# Designing a nanobody against a helical face of YafO

The surface that this nanobody covered on YafO, an mRNA interferase from Gammaproteobacteria, consisted of a helical face and its neighbouring loops. Hydrophobic side chains formed a patch there, with polar and charged groups around it.

Target sequence: MGVSVTVHKDVEFHEVAIVYAKLLEHWKRTALLPSVFGRDGQWEHNSRTLDSNIYKLHIRMPDEIPWEKYKPQIDRYSDNYLVYVQHWMDSKSFQVISIMSPKAHELAKTSFLTELERRAEEFHSI

Starting nanobody: QVQLQESGGGLVQPGGSLRLSCAASGTPEIIVRMGWYRQAPGKERELVASIFMERLTKYAESVEGRFTISRDNVKNTLYLQMNSLKPEDTAMYYCRDMDSKSWGQGTQVTVSS

The two are predicted to dock like this:
């Protein structure tokens, strides 16, 4: 079937990342949205992260209250991001490269995005 | 419409063990959080243990070290291994899908000499 999600060796919150990678794989395979997954997007004004195929998924952490099923994905905002990359050559291959929590929005205004680019390029060069 | 069915309750002496099971069916969606709750006569229903997916567990202080929650995602079954049982553990035990907030019907655990 082909969908594969791995976890970068430097990921934060490693145990959470392992679990959320399994959830990401399930979501990509089935389109069934987990209750802890929210708005999925990119840093639209940052060409380097766009060029690296980096996505930011709003998430609820395991200790937080998940979104109600009826709330549309596009309306599910949080200040925690699951950051993942889609491989440039294999559209079914993904990697979780970071969990940004707490205050993900503030962290995204720093040079941390450069670290995300580095992790993404490691994944792309397999 | 998730359906939850508990089993494994019974009468046991202090110090004994029981294993509760909860079979989940009726949904194609992955159930991310499941838990066991209990309710003793005259008391409010309380969380005993929860599990996120098959890995991240939490326990009430009163049962930590004695109870173990686990989950078999292939069988879609939640378990509670209860060791070193005390009379204070006597209650109706309920399985819960914490995402949909659905409850099972409960299984009685009675710890008595």
């Amino acid at each position: 079937m082909g969908v594969s999600v791995t976890v970068h060796k430097d990921v934060e919150f490693h145990e959470v990342a392992i679990v959320y990678a399994k959830l990401l794989e399930h979501w990509k395979r089935t389109a069934l949205l987990p209750s802890v997954f929210g708005r999925d997007g990119q840093w639209e004004h940052n060409s380097r992260t766009l060029d690296s195929n980096i996505y930011k998924l709003h998430i609820r952490m395991p200790d937080e209250i998940p979104w109600e099923k009826y709330k549309p994905q596009i309306d599910r905002y949080s200040d925690n991001y699951l950051v993942y990359v889609q491989h440039w050559m294999d559209s079914k291959s993904f990697q979780v490269i970071s969990i940004m929590s707490p205050k993900a929005h503030e962290l995204a205004k720093t040079s941390f995005l450069t670290e995300l680019e580095r992790r993404a390029e490691e994944f792309h060069s397999i | 419409q998730v359906q939850l069915q508990e089993s494994g309750g019974g009468l046991v002496q202090p110090g004994g063990s029981l294993r509760l099971s909860c079979a989940a069916s009726g949904t194609p969606e992955i159930i991310v959080r499941m838990g066991w709750y209990r309710q003793a006569p005259g008391k409010e229903r309380e969380l005993v243990a929860s599990i996120f997916m098959e890995r991240l567990t939490k326990y009430a202080e009163s049962v930590e070290g004695r109870f173990t929650i686990s989950r078999d995602n292939v069988k879609n079954t939640l378990y509670l291994q209860m060791n070193s049982l005390k009379p204070e553990d006597t209650a109706m035990y309920y399985c819960r899908d914490m995402d949909s907030k659905s409850w099972g019907q409960g299984t009685q655990v009675t710890v008595s000499s």

All structures and outcomes described here were computational predictions, and none was checked by experiment. Residues are numbered sequentially along each chain, not by an antibody scheme, and every edited position belongs to the binder.

In the starting model, the binder's CDR1 and CDR2 loops lay against the helical face, while CDR3 made polar contacts with the target's loops. Each candidate was made from, and compared with, the best design so far, called the parent sequence.

## CDR1 and CDR2 along the helical face

The first candidate combined E to Y at position 29 with M to V at position 53. E29 had formed a salt bridge with target K69, and M53 had rested on target V19 and L23. The pair was predicted to be deleterious and was dropped. Valine kept both of methionine's partners, whereas tyrosine only grazed target L32 and K69. Either the weakened CDR1 contact or the shorter side chain at 53 could have been responsible.

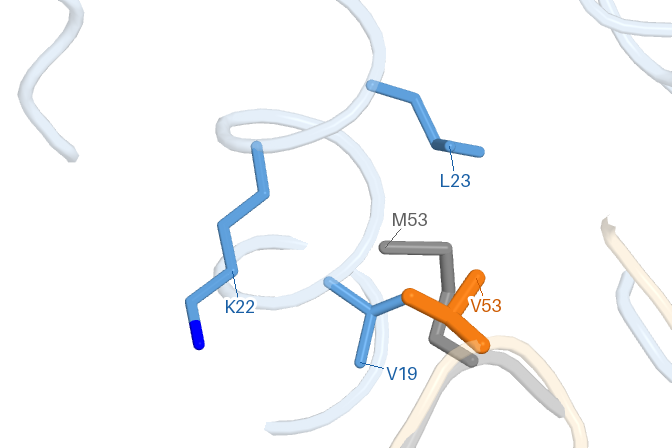
M to V at position 53 is shown with the old side chain in gray, the new one in orange, and target V19, K22 and L23 in blue. Throughout, dashed lines are the polar contacts of just the one model drawn; the description keeps to bonds found in a majority of the models.

Next came V to H at position 32, F to V at position 52 and L to V at position 56. V32 had touched target L23, F52 had spanned target V19, Y20, V36 and P62, and L56 had shared V19 and P62. The prediction was strongly deleterious, and no reliable binding pose emerged. Shrinking two hydrophobic side chains and making another polar probably left the patch poorly covered.

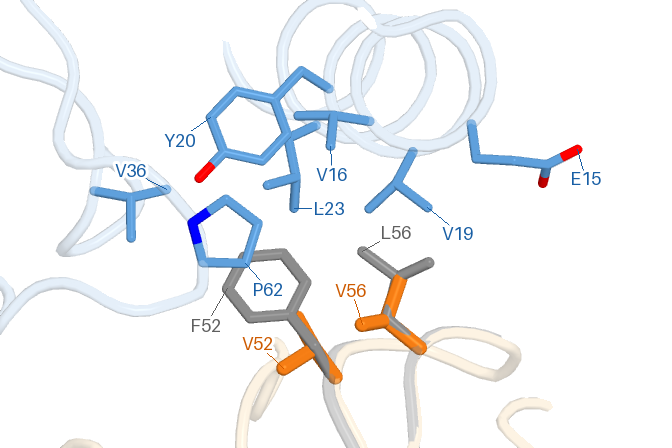
F to V at position 52 and L to V at position 56 are laid onto the parent's pose, near target V19, Y20, V36 and P62.

Another candidate carried I to A at position 30, E to D at position 54 and R to T at position 55. I30 had lain against target L23 and H26, and E54 had paired with target K22. R55 had bridged to target E15 while touching I18 and V19. These edits were predicted to be highly deleterious. The binder could not be placed confidently, perhaps because all three side chains had lost reach.

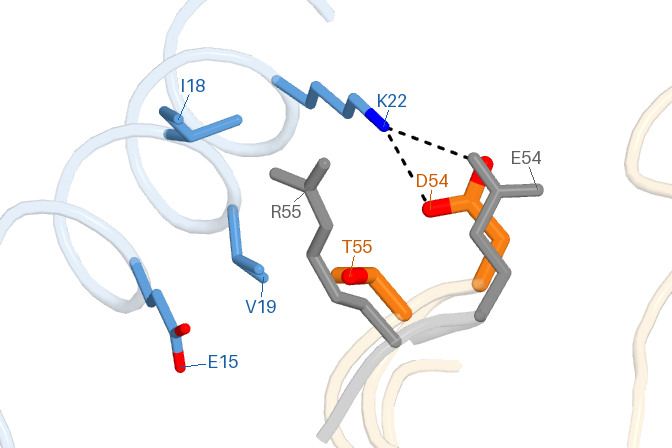
R to T at position 55 and E to D at position 54 appear beside target E15, I18, V19 and K22.

## The CDR1 edge

P to K at position 28 replaced a proline that had only brushed target L32. It was predicted to be neutral, and the parent sequence stayed. Lysine made the same marginal contact, although binder E29 stopped packing against target K69. Position 28 appeared to contribute little.

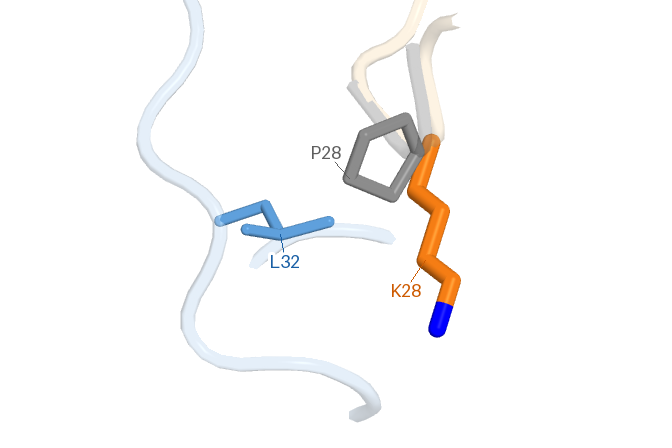
P to K at position 28 is shown next to target L32.

E to K at position 29 reversed the charge of the residue paired with target K69. This edit alone was predicted to be strongly deleterious, leaving no dependable pose. Repulsion between the two lysines was a likely cause, since the earlier uncharged tyrosine had given up the salt bridge without losing the pose.

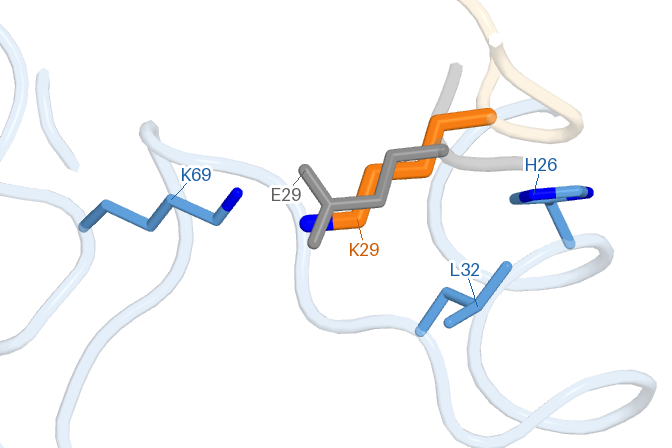
E to K at position 29 is drawn with target H26, L32 and K69.

## The hydrophobic patch and its rim

V to L at position 32, F to Y at position 52 and E to Q at position 54 were tried together. V32 had met target L23, F52 had covered target V19, Y20, V36 and P62, and E54 had paired with target K22. The set was predicted to be severely deleterious, with no trustworthy pose. Burying a tyrosine hydroxyl among nonpolar groups may have been costly, but the other edits could not be excluded.

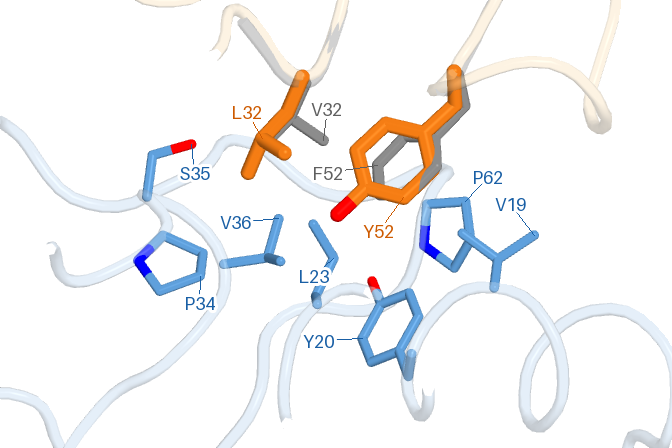
F to Y at position 52 and V to L at position 32 are overlaid on the parent's pose, among target V19, Y20, L23, V36 and P62.

The following candidate had I to V at position 30, R to N at position 33 and L to F at position 56. I30 had contacted target L23 and H26, R33 had skimmed target E64 and P66, and L56 had touched target V19 and P62. The net prediction was neutral, and the edits were not kept. Phenylalanine added target E15 and V16, valine lost target L23, and asparagine only brushed target P66. Binder R55 also left target I18. Gains and losses may have cancelled.

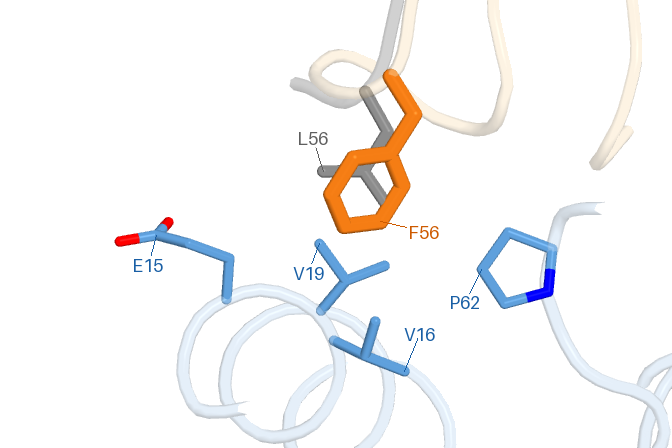
L to F at position 56 is shown against target E15, V16, V19 and P62.

L to F at position 56 was then paired with E to D at position 29. The leucine had rested on target V19 and P62, and the glutamate on target K69. This combination was predicted to be beneficial and became the parent sequence. Aspartate kept the salt bridge without the accompanying packing, and F56 covered target E15, V16, V19 and P62, while binder R55 again left target I18. The ring's broader coverage was a plausible reason, though this candidate did not separate the edits.

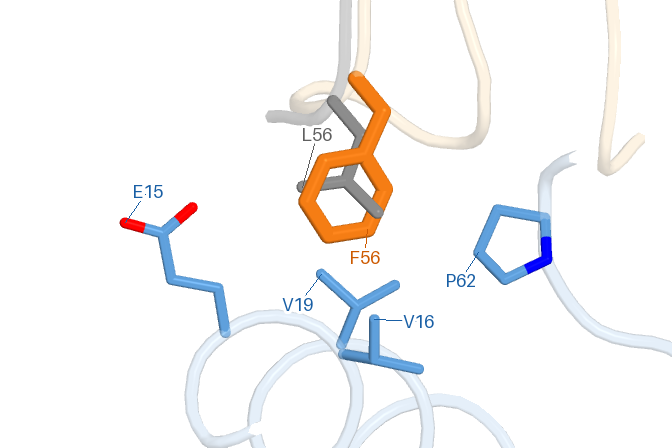
Target E15, V16, V19 and P62 are drawn around L to F at position 56.

F to P at position 52 came with E to R at position 54. These replaced the ring on target V19, Y20, V36 and P62 and the acid paired with target K22. A strongly deleterious effect was predicted, and the binder's placement became uncertain. Proline could have emptied the patch and distorted CDR2, while arginine may have repelled the target lysine.

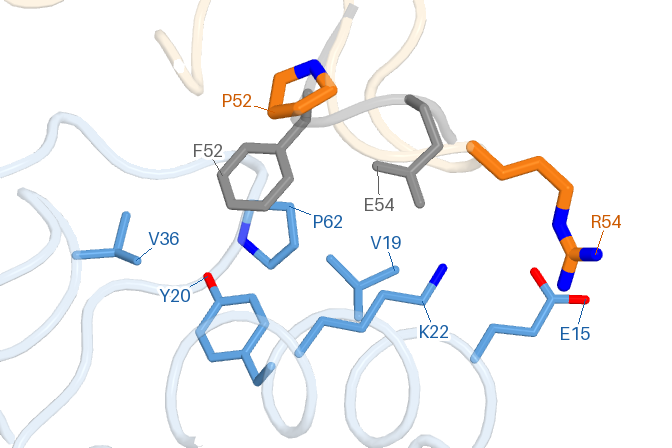
F to P at position 52 and E to R at position 54 are laid onto the parent's pose, with target V19, Y20, K22, V36 and P62.

The next edits were F to H at position 52, R to A at position 55 and K to R at position 58. F52 had occupied the hydrophobic patch, R55 had engaged target E15 and V19, and K58 had scarcely reached target D63. Together they were predicted to be very deleterious, and no convincing pose was found. A more polar ring and the removal of a salt bridge were both plausible causes.

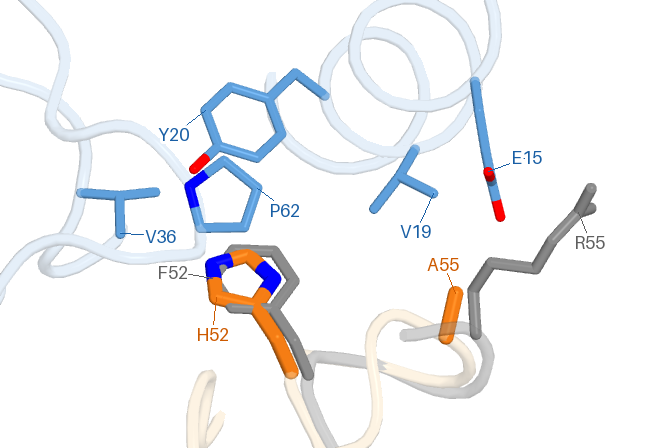
F to H at position 52 and R to A at position 55 appear with target E15, V19, Y20, V36 and P62.

## Polar contacts around the patch

R to Q at position 55 accompanied D to L at position 99, in CDR3. R55 had paired with target E15 and touched V19, and D99 had hydrogen-bonded to target S35. The candidate was predicted to be strongly deleterious and had no reliable pose. Glutamine cannot form a salt bridge, nor a leucine side chain a hydrogen bond, so two separate anchors may have gone at once.

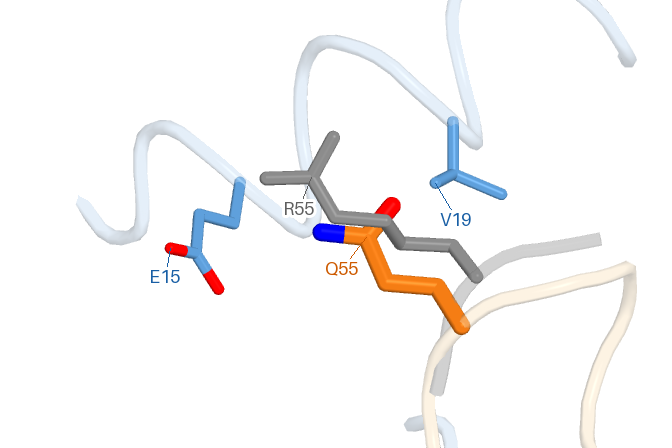
R to Q at position 55 is shown beside target E15 and V19.

One candidate joined P to K at position 28, D to N at position 29 and K to I at position 101. P28 had grazed target L32, while D29 and K101 had formed salt bridges with target K69 and E68, respectively. The prediction was beneficial, and all three edits entered the parent sequence.

Both salt bridges disappeared. N29 instead hydrogen-bonded to target H26 and the backbone of target L33, and lay against target L32. K28 only brushed target H26 and L32, and I101 had no steady partner. An amide can both donate and accept hydrogen bonds, which may have suited this loop better than a charge pair, although the edit was not isolated.

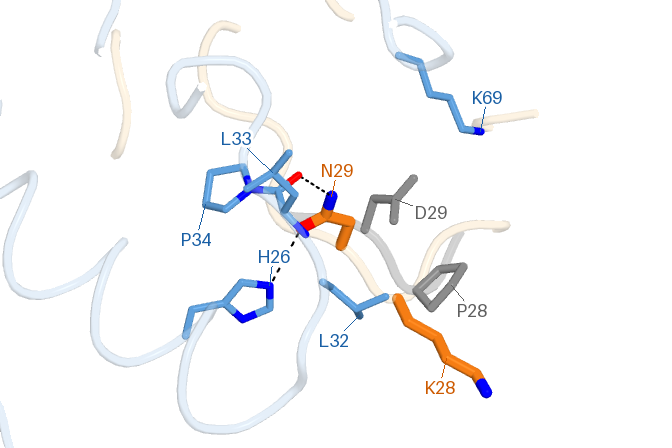
D to N at position 29 and P to K at position 28 are drawn with target H26, L32, L33, P34 and K69.

## Between the helix and the loop at target P62

F to L at position 56 restored the original residue where the ring had covered target E15, V16, V19 and P62. It was predicted to be deleterious, so F56 stayed. Leucine reached the same residues, and binder F52 even gained target L23, so the contacts did not explain the result. This single edit did show a predicted preference for phenylalanine, perhaps because it filled the space more fully.

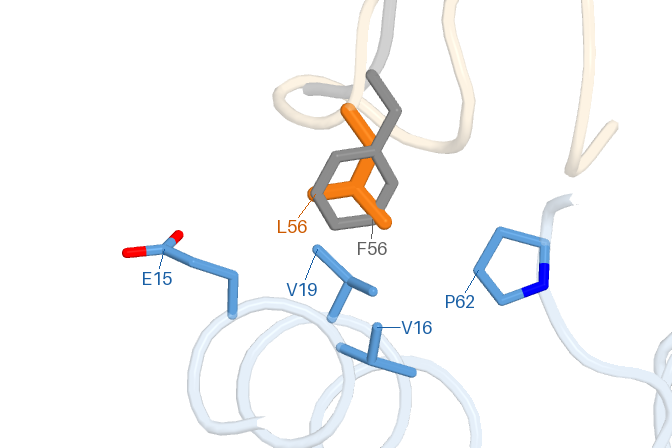
F to L at position 56 is shown with target E15, V16, V19 and P62.

I to H at position 30, E to Q at position 54 and F to K at position 56 followed. I30 had touched target L23 and H26, E54 had paired with target K22, and F56 had covered target E15, V16, V19 and P62. The predicted effect was highly deleterious, with no credible pose. Putting polar or charged groups at two packing positions probably contributed.

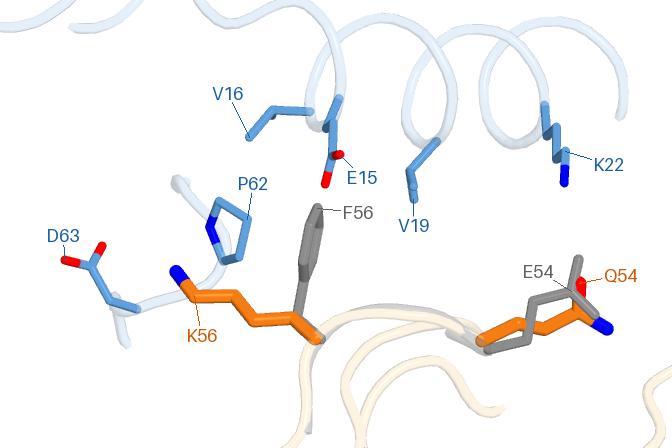
F to K at position 56 and E to Q at position 54 are overlaid on the parent's pose, near target E15, V16, V19, K22 and P62.

R to E at position 33 reversed a charge that had only skimmed target P62, E64 and P66. The edit was predicted to be beneficial and was carried forward. Glutamate made no lasting contact, but neighbouring binder V32 now reached target V36. The benefit may therefore have been indirect, with removal of the long arginine letting CDR1 settle differently.

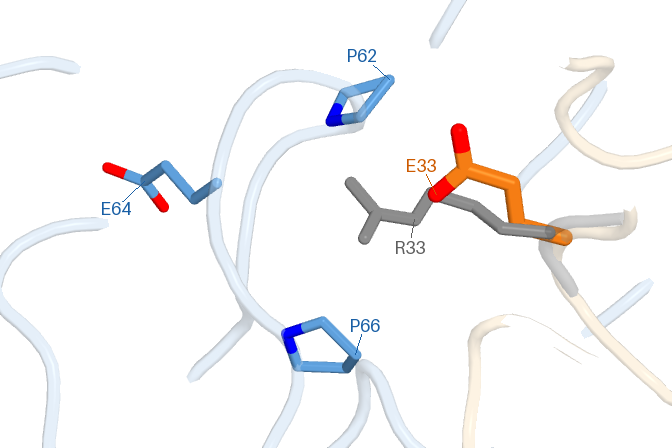
R to E at position 33 appears beside target P62, E64 and P66.

## The CDR2 turn near target K22

M to V at position 53, E to D at position 54 and F to L at position 56 were made together. M53 had rested on target V19 and L23, and F56 on target E15, V16, V19 and P62. In this parent sequence, E54 no longer had a steady partner. The combination was predicted to be strongly deleterious, and the pose became unreliable. Trimming three nearby side chains may have removed too much of CDR2's contact surface.

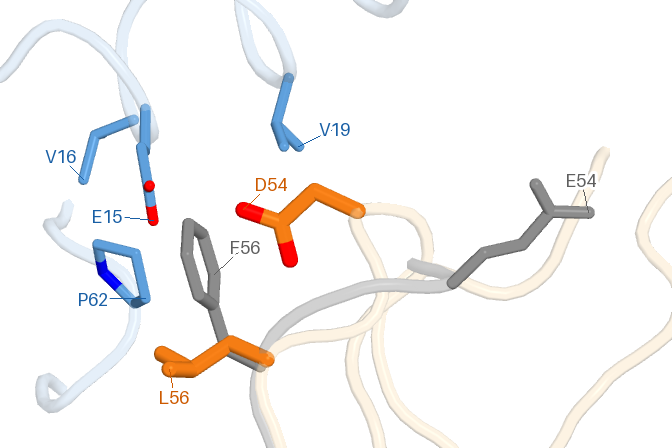
F to L at position 56 and E to D at position 54 are laid onto the parent's pose, with target E15, V16, V19 and P62.

E to D at position 54 and F to L at position 56 were also combined with N to Y at position 29. E54 had been unpaired, F56 had spanned the helix and target P62, and N29 had engaged target H26, L32 and L33. This set was predicted to be deleterious. Tyrosine lay against target L32 and K69 without asparagine's hydrogen bonds, and leucine kept the ring's partners. D54 bridged to target K22, but binder R55, now touching target I18, also approached that lysine. Lost hydrogen bonds, a smaller residue at 56 and like-charge repulsion could each have contributed.

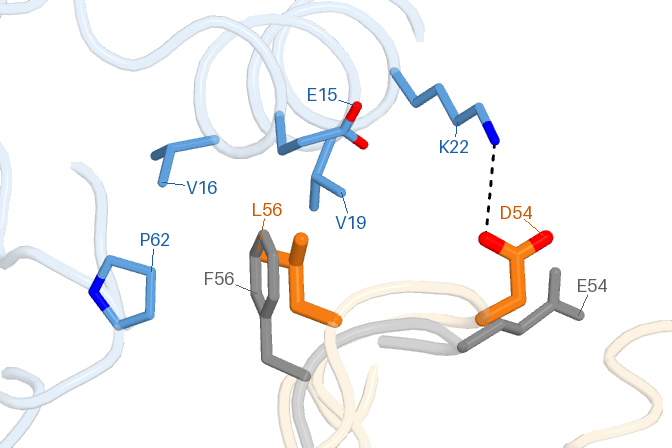
F to L at position 56 and E to D at position 54 are shown near target E15, V16, V19, K22 and P62.

A further candidate carried E to D at position 54, F to L at position 56 and D to E at position 99. E54 had lacked a partner, F56 had covered target E15, V16, V19 and P62, and D99 had hydrogen-bonded to target S35. The prediction was deleterious, and the parent sequence was retained. E99 and L56 preserved those contacts, and D54 paired with target K22. Binder R55 again touched target I18 and came close to K22. The added salt bridge apparently did not offset that repulsion and the loss of the ring.

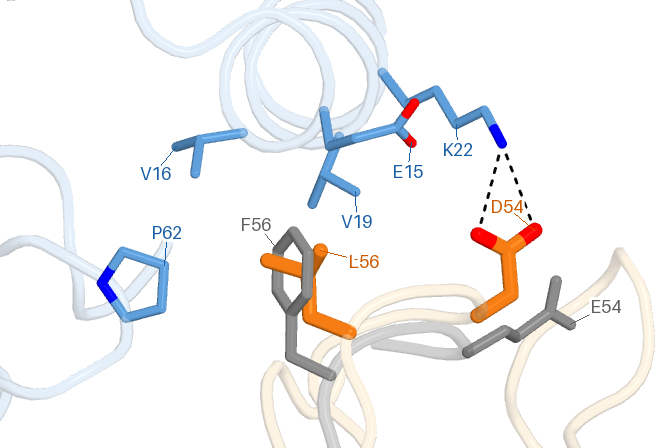
Target E15, V16, V19, K22 and P62 are drawn with F to L at position 56 and E to D at position 54.

## The whole interface

The best design overall was: QVQLQESGGGLVQPGGSLRLSCAASGTKNIIVEMGWYRQAPGKERELVASIFMERFTKYAESVEGRFTISRDNVKNTLYLQMNSLKPEDTAMYYCRDMDSISWGQGTQVTVSS

It carried P to K at position 28, E to N at position 29, R to E at position 33, L to F at position 56 and K to I at position 101. Together these were predicted to be strongly beneficial relative to the start, although the modelled interface was only moderately confident.

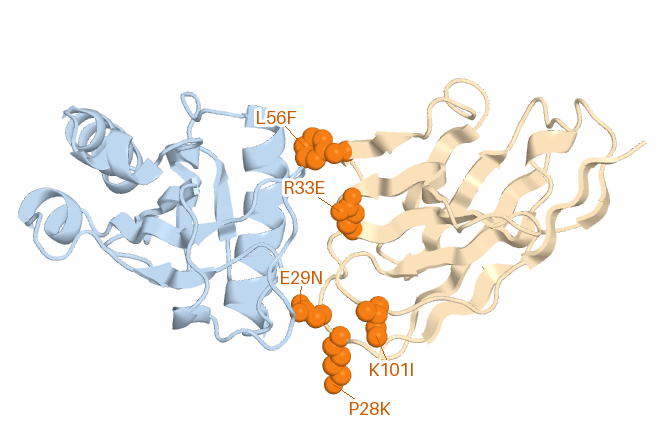
The whole final complex shows the target in pale blue and the binder in pale orange, with side chains that differ from the start as orange spheres.

The predictions favored a hydrophobic core, with binder I30 and M53 on the helical face, V32 against target V36, and phenylalanines at 52 and 56 spanning target V19 and P62. The preference at 56 was seen in isolation. Every replacement of F52 was predicted to be strongly deleterious, but each came with other edits.

Around this core, the favored design had asparagine at 29 for hydrogen bonds to target H26 and L33, arginine at 55 opposite target E15, and an acid at 99 for target S35. Glutamate was preferred to arginine at 33, while position 28 and the salt bridge from 101 seemed to matter little. The predictions argued against lysine at 29, against combinations that shrank the core or made it polar, and against assuming that an extra salt bridge would improve a design.